The binder covers a largely helical surface of a Clostridium spore coat protein, where nonpolar side chains lie among charged and polar ones. It is a 73-residue minibinder with three helices, and it starts with its second and third helices lying against this surface.

Target sequence: MYFEDVESCFVNYLESKKIFKVKEFDNTIKYKDISIDNIKEQMFIISEFHRRTLKYSGIMNKRLYNNIGKEVEQYRVYTKKLKKYLDRVEKLQNKTIFQEKLNQIGKKYLIRAESCMDNLDKNSYTDLIIRSMKRVEMCLRNTYFNNLRKKRDIEVIDIQGCCYNMVEMDAVYFLNRIKGKA

Starting binder sequence: SLSDKLSDLLDELKQRNPRNPAYALIALVLLPWIAADASDDDDDDDDDDDDEIVEYIEAAVEVAAEYYEDYED

The two are predicted to dock like this:
């Protein structure tokens, strides 16, 4: 009788939800071939992954890291640091052309970031946190075409990033990958 | 510019449903992209690529907004 590790138990859990860990994909969509239809289909596959993995308890299985709310707090920290830096640059008597440009870009970023975080605070971001805890939502993190697909069943290559988080973050990670390919 | 087009799109989506924090969360994650675009050389920009990417982002956000609220049993 062999000892089974926690990762094998997690793979078995996913298989019970018709989500199959595979070693590699035989082909992946290339950036030049991405279309609106491909993006909508990928978003549907991502949403189906979320629906199937609701209420994962981790009892006698892999315990997932809790990342709920951590990205927003990281952005708050980054925004505060940027603001301090730009306040210091603004006080310089002799700015280089590079410092002047960086200050303009940074101020534009700060205005938009502060607007976004204010909207989160005023418009039910706490409800997303509460919903994600009540439904016990899981994110895959790498939701791009090279890690997640659906043939007959859902297939995934790398599951190391699975964590508790609000499911909207998996859409954010997908969009970041589309942006990174531009 | 791409940053202007993205800002307009995200403002439009927030106006459509101003109480849905998903749009603000997505806008926050995309801000580094907007900042990088603002530093680009304007002479060589290709607006066709920018329009395509904005269209992709809009499609993804609309699917997410539709399905993530409907996960309740």
């Amino acid at each position: 009788m062999y000892f089974e590790d926690v990762e094998s138990c997690f793979v078995n859990y996913l298989e019970s939800k018709k989500i199959f860990k595979v070693k590699e994909f035989d082909n992946t969509i290339k950036y030049k071939d991405i279309s609106i239809d491909n993006i909508k289909e990928q978003m549907f596959i991502i949403s189906e992954f979320h629906r199937r993995t609701l209420k994962y308890s981790g009892i006698m299985n892999k315990r997932l890291y809790n990342n709920i709310g951590k990205e927003v707090e990281q952005y708050r920290v980054y925004t505060k640091k940027l603001k301090k830096y730009l306040d210091r640059v603004e006080k310089l008597q002799n700015k280089t052309i590079f410092q002047e440009k960086l200050n303009q870009i940074g101020k534009k970023y700060l205005i938009r970031a502060e607007s976004c975080m204010d909207n989160l605070d005023k418009n039910s971001y706490t409800d997303l946190i509460i919903r994600s805890m009540k439904r016990v939502e899981m994110c895959l993190r790498n939701t791009y075409f090279n890690n997640l697909r659906k043939k007959r069943d859902i297939e995934v290559i790398d599951i190391q990033g699975c964590c508790y988080n609000m499911v909207e973050m998996d859409a954010v990670y997908f969009l970041n990958r589309i942006k990174g390919k531009a | 510019s791409l940053s202007d087009k993205l800002s307009d799109l995200l403002d439009e989506l927030k106006q459509r449903n101003p109480r849905n924090p998903a749009y603000a969360l997505i806008a926050l994650v995309l801000l580094p992209w907007i900042a990088a675009d603002a530093s680009d050389d304007d002479d060589d920009d290709d607006d066709d690529d920018d329009d395509e990417i904005v269209e992709y982002i809009e499609a993804a956000v609309e699917v997410a907004a539709e399905y993530y609220e409907d996960y309740e049993d």

All structures here are computer models, and every effect on binding is predicted from them rather than measured. Each candidate applies one or more swaps to the working design, the best binder so far, and is compared with it.

What does L28I + Y71W do to the starting design? It is predicted to destabilize the complex and is set aside. Binder Leu28, in the second helix, rests against target Tyr75, Ala113, Cys116 and Met117, while binder Tyr71, in the third, hydrogen-bonds to target His50 and the Ser47 backbone. Isoleucine branches closer to the backbone than leucine, and tryptophan lacks tyrosine's hydroxyl. The candidate cannot be placed reliably on the target, however, and neither swap can be blamed alone.

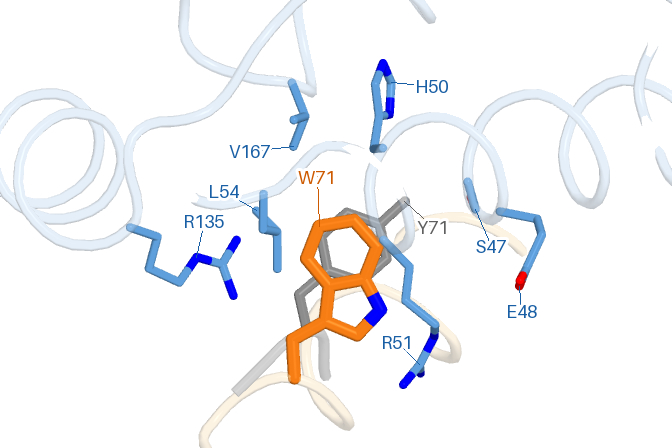
Y71W near target Ser47, His50, Arg51 and Arg135, with the old side chain gray, the new one orange and target residues blue. Only one of the repeated predictions is pictured each time, with dashes for its possible hydrogen bonds; some don't hold up in repeat predictions, and the text doesn't count them.

How does S7D + Q15E + I26V + P32G fare? This set is predicted to destabilize the complex, so the starting design stays. Binder Ser7 and Pro32 only graze the target, Gln15 has no lasting contact, and Ile26 leans on target Val172. The candidate's binding position is uncertain. Valine may shorten a useful contact, or flexible glycine may loosen the second helix.

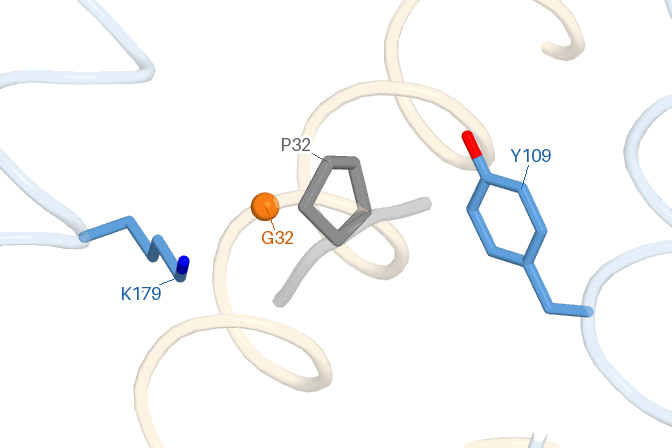
P32G, laid onto the earlier design's pose, beside target Tyr109 and Lys179.

What follows from K14Q + A24S + A60V + Y71W? Together they are predicted to stabilize the complex, and all four enter the working design. Binder Ser24 keeps alanine's contact with target Leu120 and adds a hydrogen bond to Asn119. Binder Val60 reaches target Phe174 as well as Met43 and Leu175, a nonpolar patch that plausibly suits its extra bulk. Binder Trp71 gives up tyrosine's hydrogen bonds but spreads over target His50, Arg51, Arg135 and, newly, Leu54. Binder Gln14 makes no steady contact. The credit cannot be divided from this result.

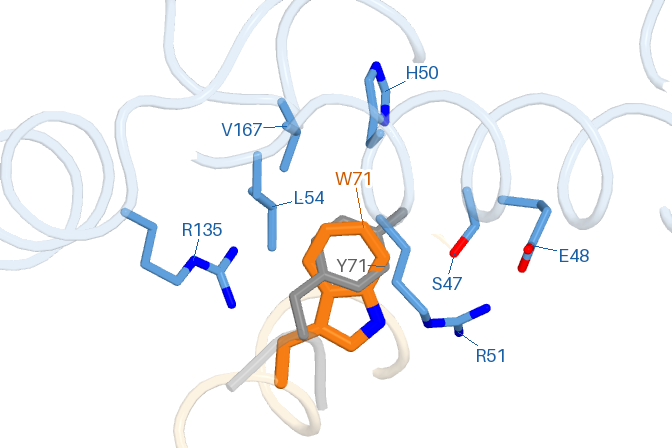
Y71W among target His50, Arg51, Leu54 and Arg135.

Where does Y56F + I57Y + Y68D + E69N lead? It is predicted to destabilize the complex severely and is dropped. Binder Tyr56 hydrogen-bonds to the backbone of target Ile34, which phenylalanine's ring cannot do. Binder Ile57 meets target Leu175, and binder Tyr68 lies against target Val167 and Glu168, where aspartate could face a like charge. These are only possible causes, since the candidate yields no dependable arrangement.

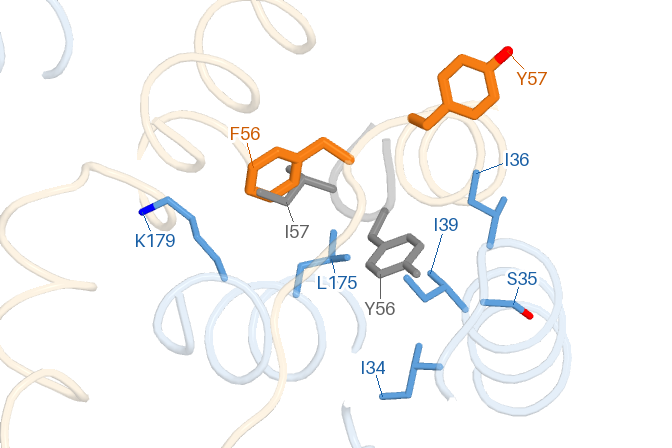
Y56F + I57Y near target Ile34, Ile36, Ile39 and Leu175.

What about I53L alone? The swap is predicted to stabilize the complex and is carried forward. In the third helix, binder Ile53 only brushes target Tyr31, and Leu53 only brushes target Ile178, so the contacts do not explain the gain. Leucine's greater preference for helices may contribute.

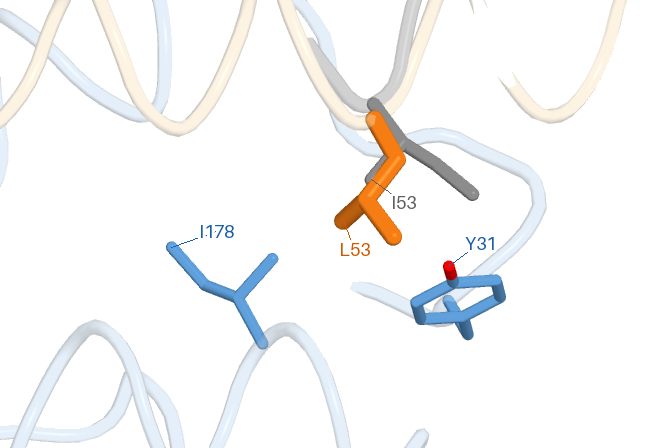
I53L beside target Tyr31 and Ile178.

How does the complex respond to L25Q + A64W + Y68H + W71G? The swaps are predicted to destabilize it greatly, and none is kept. The binder shifts, and its new Trp64 settles against target Met43, His50, Val167, Glu168 and Ala171. Meanwhile, binder His68 and Gly71 lose the hold their aromatic predecessors had, and position 25 moves from target Met169 to Leu128. The salt bridge from binder Asp11 to target Arg112 also disappears. The added ring apparently cannot repay these losses.

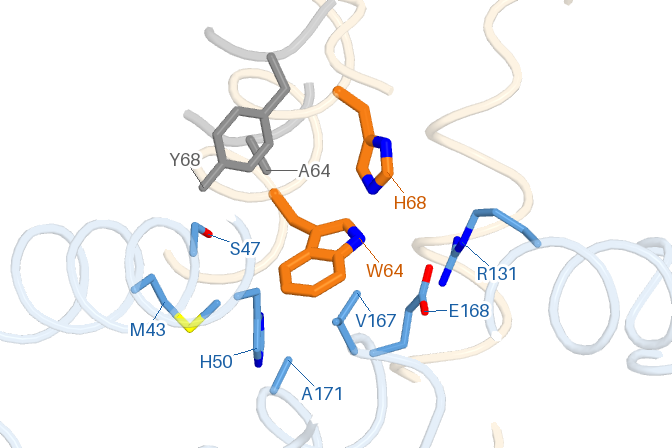
Y68H + A64W near target Met43, His50, Val167 and Glu168, with the old binder laid onto the new pose.

What is the effect of L31H? It is predicted to destabilize the complex sharply, and the working design keeps leucine. Both side chains reach from the second helix to target Tyr109, Arg112 and Ala113, and histidine adds hydrogen bonds to the backbone of Tyr109 and Ala113. Elsewhere, binder Gln14 loses its hydrogen bond to target Ser115, and binder Pro21 and Leu28 lose some packing, though Ala35 and Ser39 gain some. These mixed changes do not account for so large a penalty, but they show that new hydrogen bonds need not improve a design.

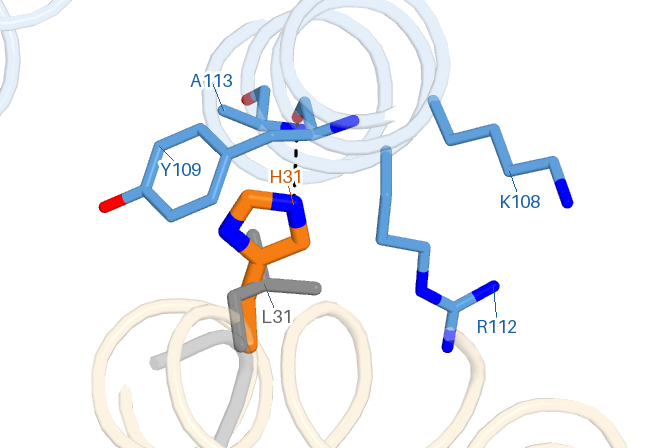
L31H with target Lys108, Tyr109, Arg112 and Ala113.

What comes of L28P + W33L? The pair is predicted to destabilize the complex and is discarded. Binder Pro28 retains only target Cys116 from leucine's pocket, losing Tyr75, Ala113 and Met117. Binder Leu33 still meets target Lys179 but lacks tryptophan's reach to Leu175 and Asn176. Reduced packing at either site could be responsible, and proline may also distort the helix.

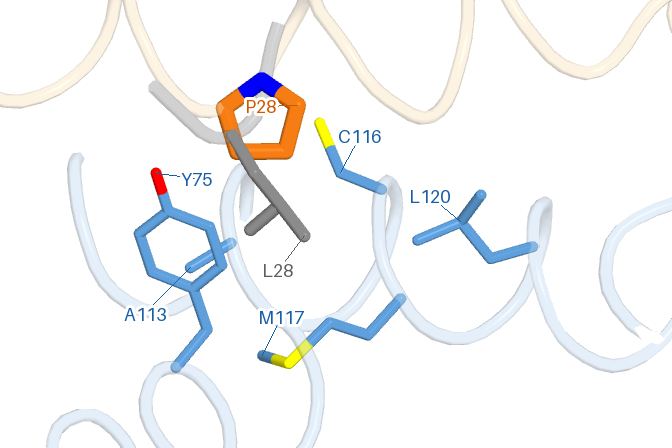
L28P among target Tyr75, Ala113, Cys116 and Met117.

How does Q14V + D41E compare? It is predicted to destabilize the complex, leaving the working design unchanged. In the first helix, binder Gln14 hydrogen-bonds to target Ser115, whereas nonpolar valine merely skims target Asn119. In a binder loop, Glu41 preserves aspartate's salt bridge to target Lys101. The missing hydrogen bond is a plausible cost, although the swaps are not tested separately.

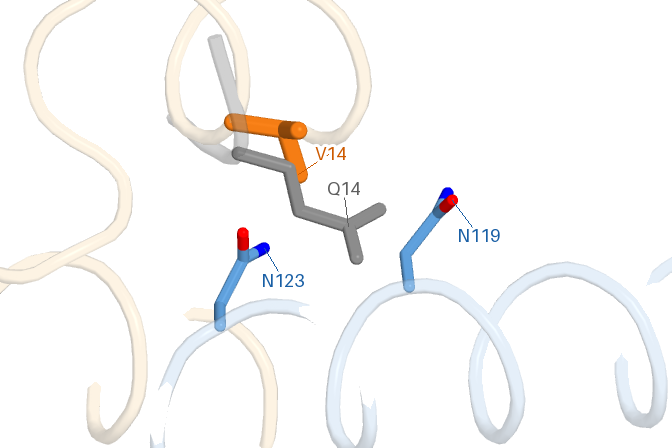
Q14V near target Asn119 and Asn123, with the old binder laid onto the new pose.

What happens with I26L + L28E + Y56R + I57M? This candidate is predicted to destabilize the complex heavily and goes no further. It has no trustworthy placement, so only the old contacts offer clues. Binder Ile26 and Ile57 receive nonpolar replacements near target Leu175. Binder Leu28, in its largely nonpolar pocket, and Tyr56, among target Ile34, Ile36, Ile39 and Ile178, both become charged. Burying charges in such surroundings is probably costly.

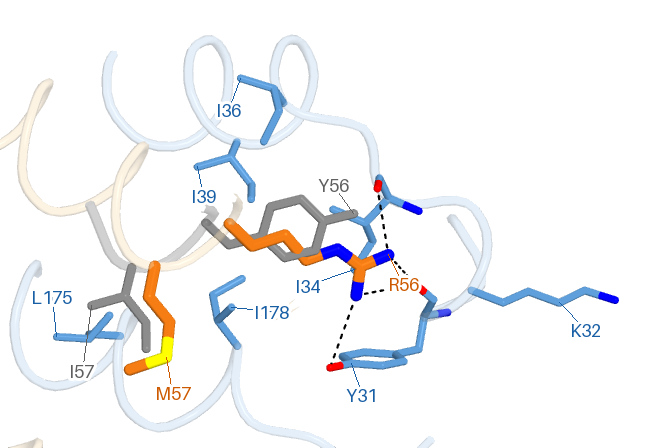
Y56R + I57M near target Ile34, Ile36, Leu175 and Ile178.

What does N17A change? It is predicted to leave the complex about as stable as before, and it is not adopted. Binder Asn17 sits in a loop without a regular target partner, and alanine just grazes target Asn123. This side chain seems to contribute little to the interface.

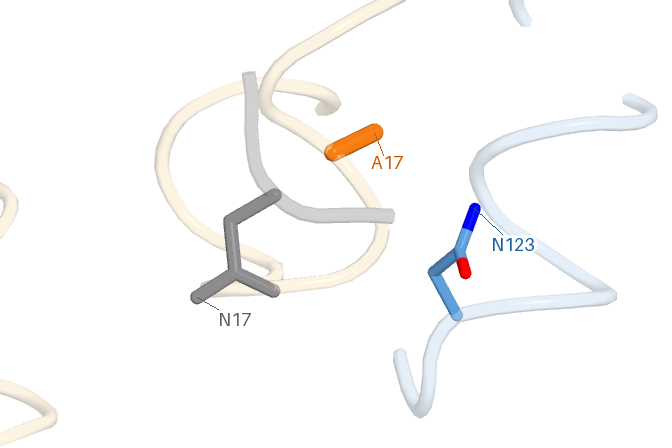
N17A beside target Asn123.

What does the reversal W71Y bring? Restoring tyrosine is predicted to destabilize the complex, so tryptophan stays. Binder Trp71 covers target His50, Arg51, Leu54, Arg135 and Val167, while tyrosine here keeps only Arg135 and does not recover its original hydrogen bonds. This candidate isolates position 71 and suggests that the broader ring better suits the patch.

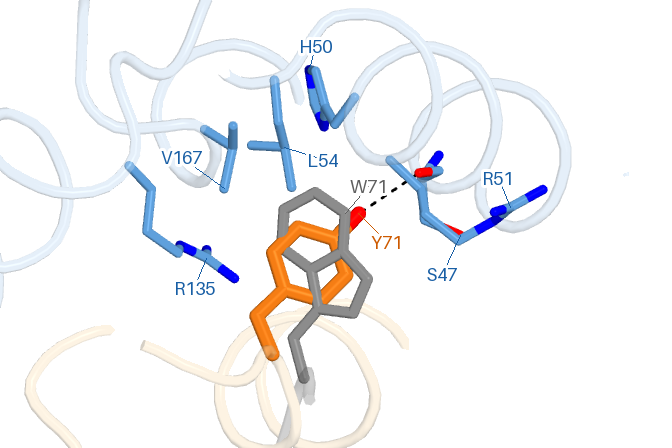
W71Y with target His50, Arg51, Leu54, Arg135 and Val167.

How does A27F turn out? It is predicted to destabilize the complex strongly and is rejected. Despite its size, binder Phe27 makes only the glancing contact with target Cys116 that alanine does. Nearby binder residues gain some packing, but Trp33 loses target Leu175 and Asn176, and binder Gln14 loses its hydrogen bond. The ring may disturb how the second helix sits while adding little itself.

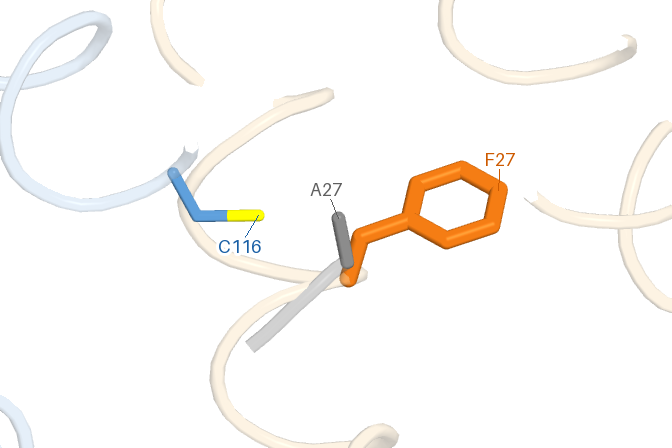
A27F beside target Cys116.

What results from A22V + L31H? The pair is predicted to stabilize the complex, and both swaps join the working design. Binder Val22 presses against target Glu168, which alanine hardly reaches. Binder His31 keeps leucine's partners and also touches and hydrogen-bonds to target Tyr75, while binder Ser24 gains a hydrogen bond to target Asn123. L31H alone fares far worse in this same working design, so Val22 makes the difference when histidine is present, perhaps by adjusting how the helix sits. A22V is not tested alone.

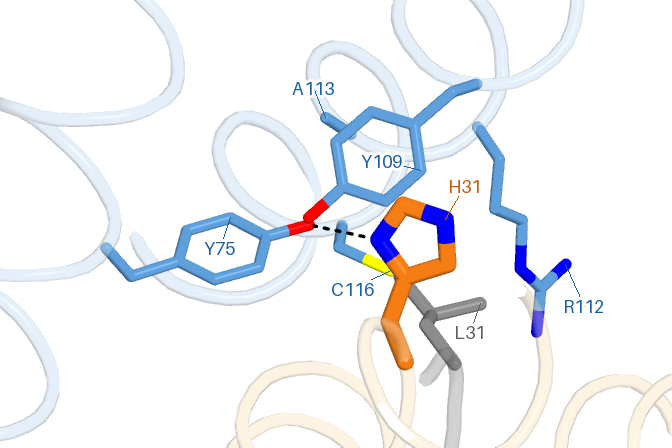
L31H among target Tyr75, Tyr109, Arg112 and Ala113.

Where does L25E leave the design? The swap is predicted to destabilize the complex by a wide margin and is not retained. Binder Leu25 nestles against target Met169, a pairing of nonpolar side chains. The candidate's placement is unresolved, but glutamate would probably pay to shed water here and might be repelled by nearby target Glu168.

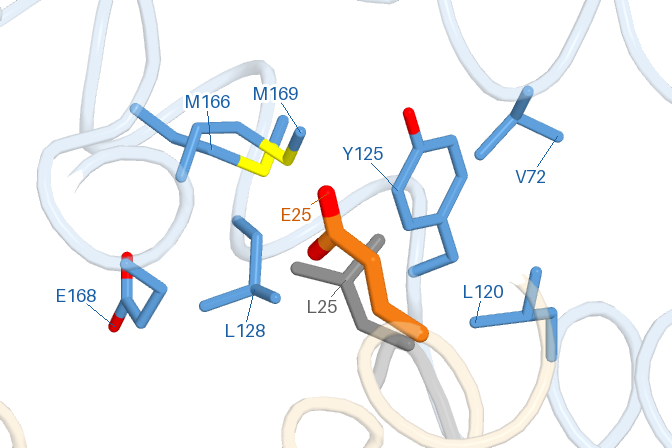
L25E near target Leu120, Met166, Glu168 and Met169.

How much does Y56L matter? It is predicted to destabilize the complex, so tyrosine remains. Binder Leu56 touches the same target residues, Ile34, Ile36, Ile39 and Ile178, but cannot make tyrosine's hydrogen bond to the Ile34 backbone. That bond, perhaps together with the ring's shape, appears to add something beyond nonpolar contact.

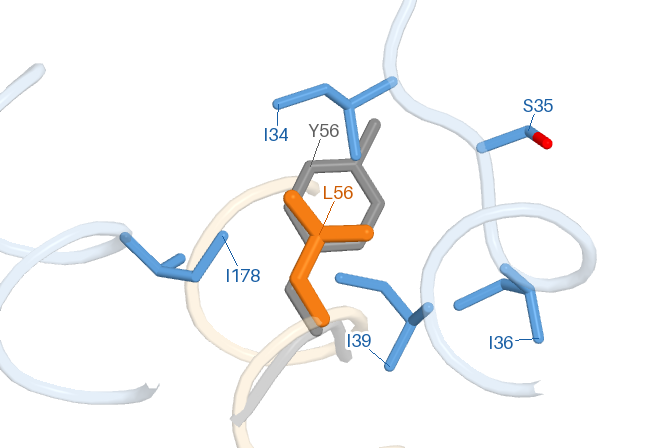
Y56L among target Ile34, Ile36, Ile39 and Ile178.

What does L28I + W33L produce? It is predicted to destabilize the complex greatly and is set aside. Binder Ile28 keeps target Tyr75, Cys116 and Leu120 but loses Val72 and Met117, while binder position 33 meets target Lys179 before and after. Isoleucine may fill the pocket less well, though the contacts do not fully explain the size of the loss, and neither swap is isolated.

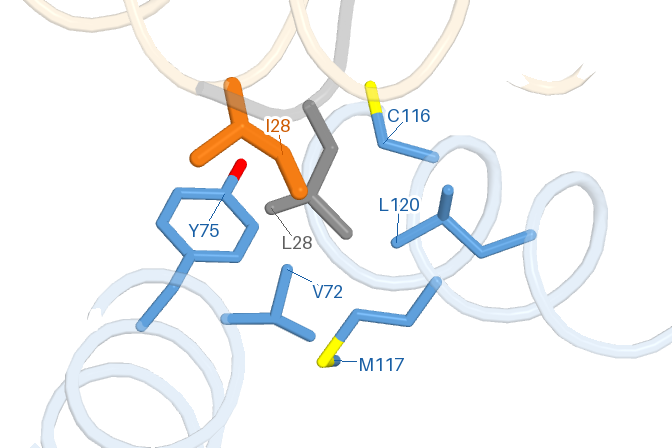
L28I with target Val72, Tyr75, Cys116, Met117 and Leu120.

The best design overall carries K14Q + A22V + A24S + L31H + I53L + A60V + Y71W. It is predicted to form a far more stable complex than the starting binder, and its interface is modelled with confidence.

Final binder sequence: SLSDKLSDLLDELQQRNPRNPVYSLIALVLHPWIAADASDDDDDDDDDDDDELVEYIEAVVEVAAEYYEDWED

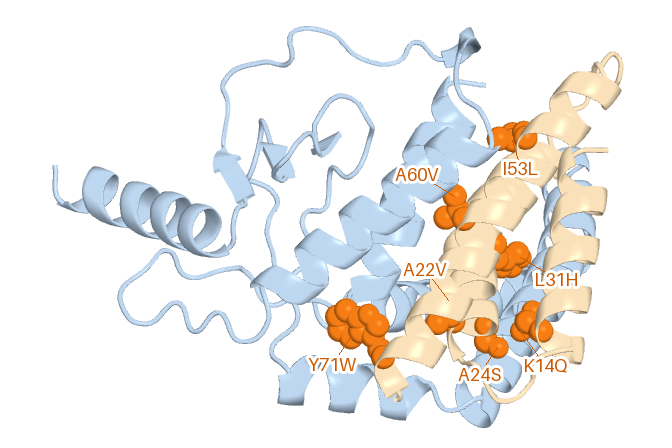
The whole final complex, with the target pale blue, the binder pale orange and side chains that differ from the start as orange spheres.

Along the binder's second helix, the predictions favor leucine at position 25, against target Met169, and at 28, in the pocket around target Tyr75, Cys116 and Met117. Every candidate replacing binder Leu28 fares worse, though always with other swaps present. Beside this nonpolar core, the favored design has a small hydrogen-bonding serine at 24, keeps tryptophan at 33, and pairs histidine at 31 with valine at 22.

Along the third helix, the predictions favor leucine at 53, tyrosine at 56 to combine packing with a bond to the target's backbone, and broad tryptophan at 71 over target His50, Arg51 and Arg135. Nonpolar binder Ile57 and Val60 cover the patch around target Leu175. The predictions argue against charge at binder position 25 and, less directly, at 28 and 56. They also disfavor a bulky ring at 27, histidine at 31 without Val22, and smaller side chains at 56 or 71.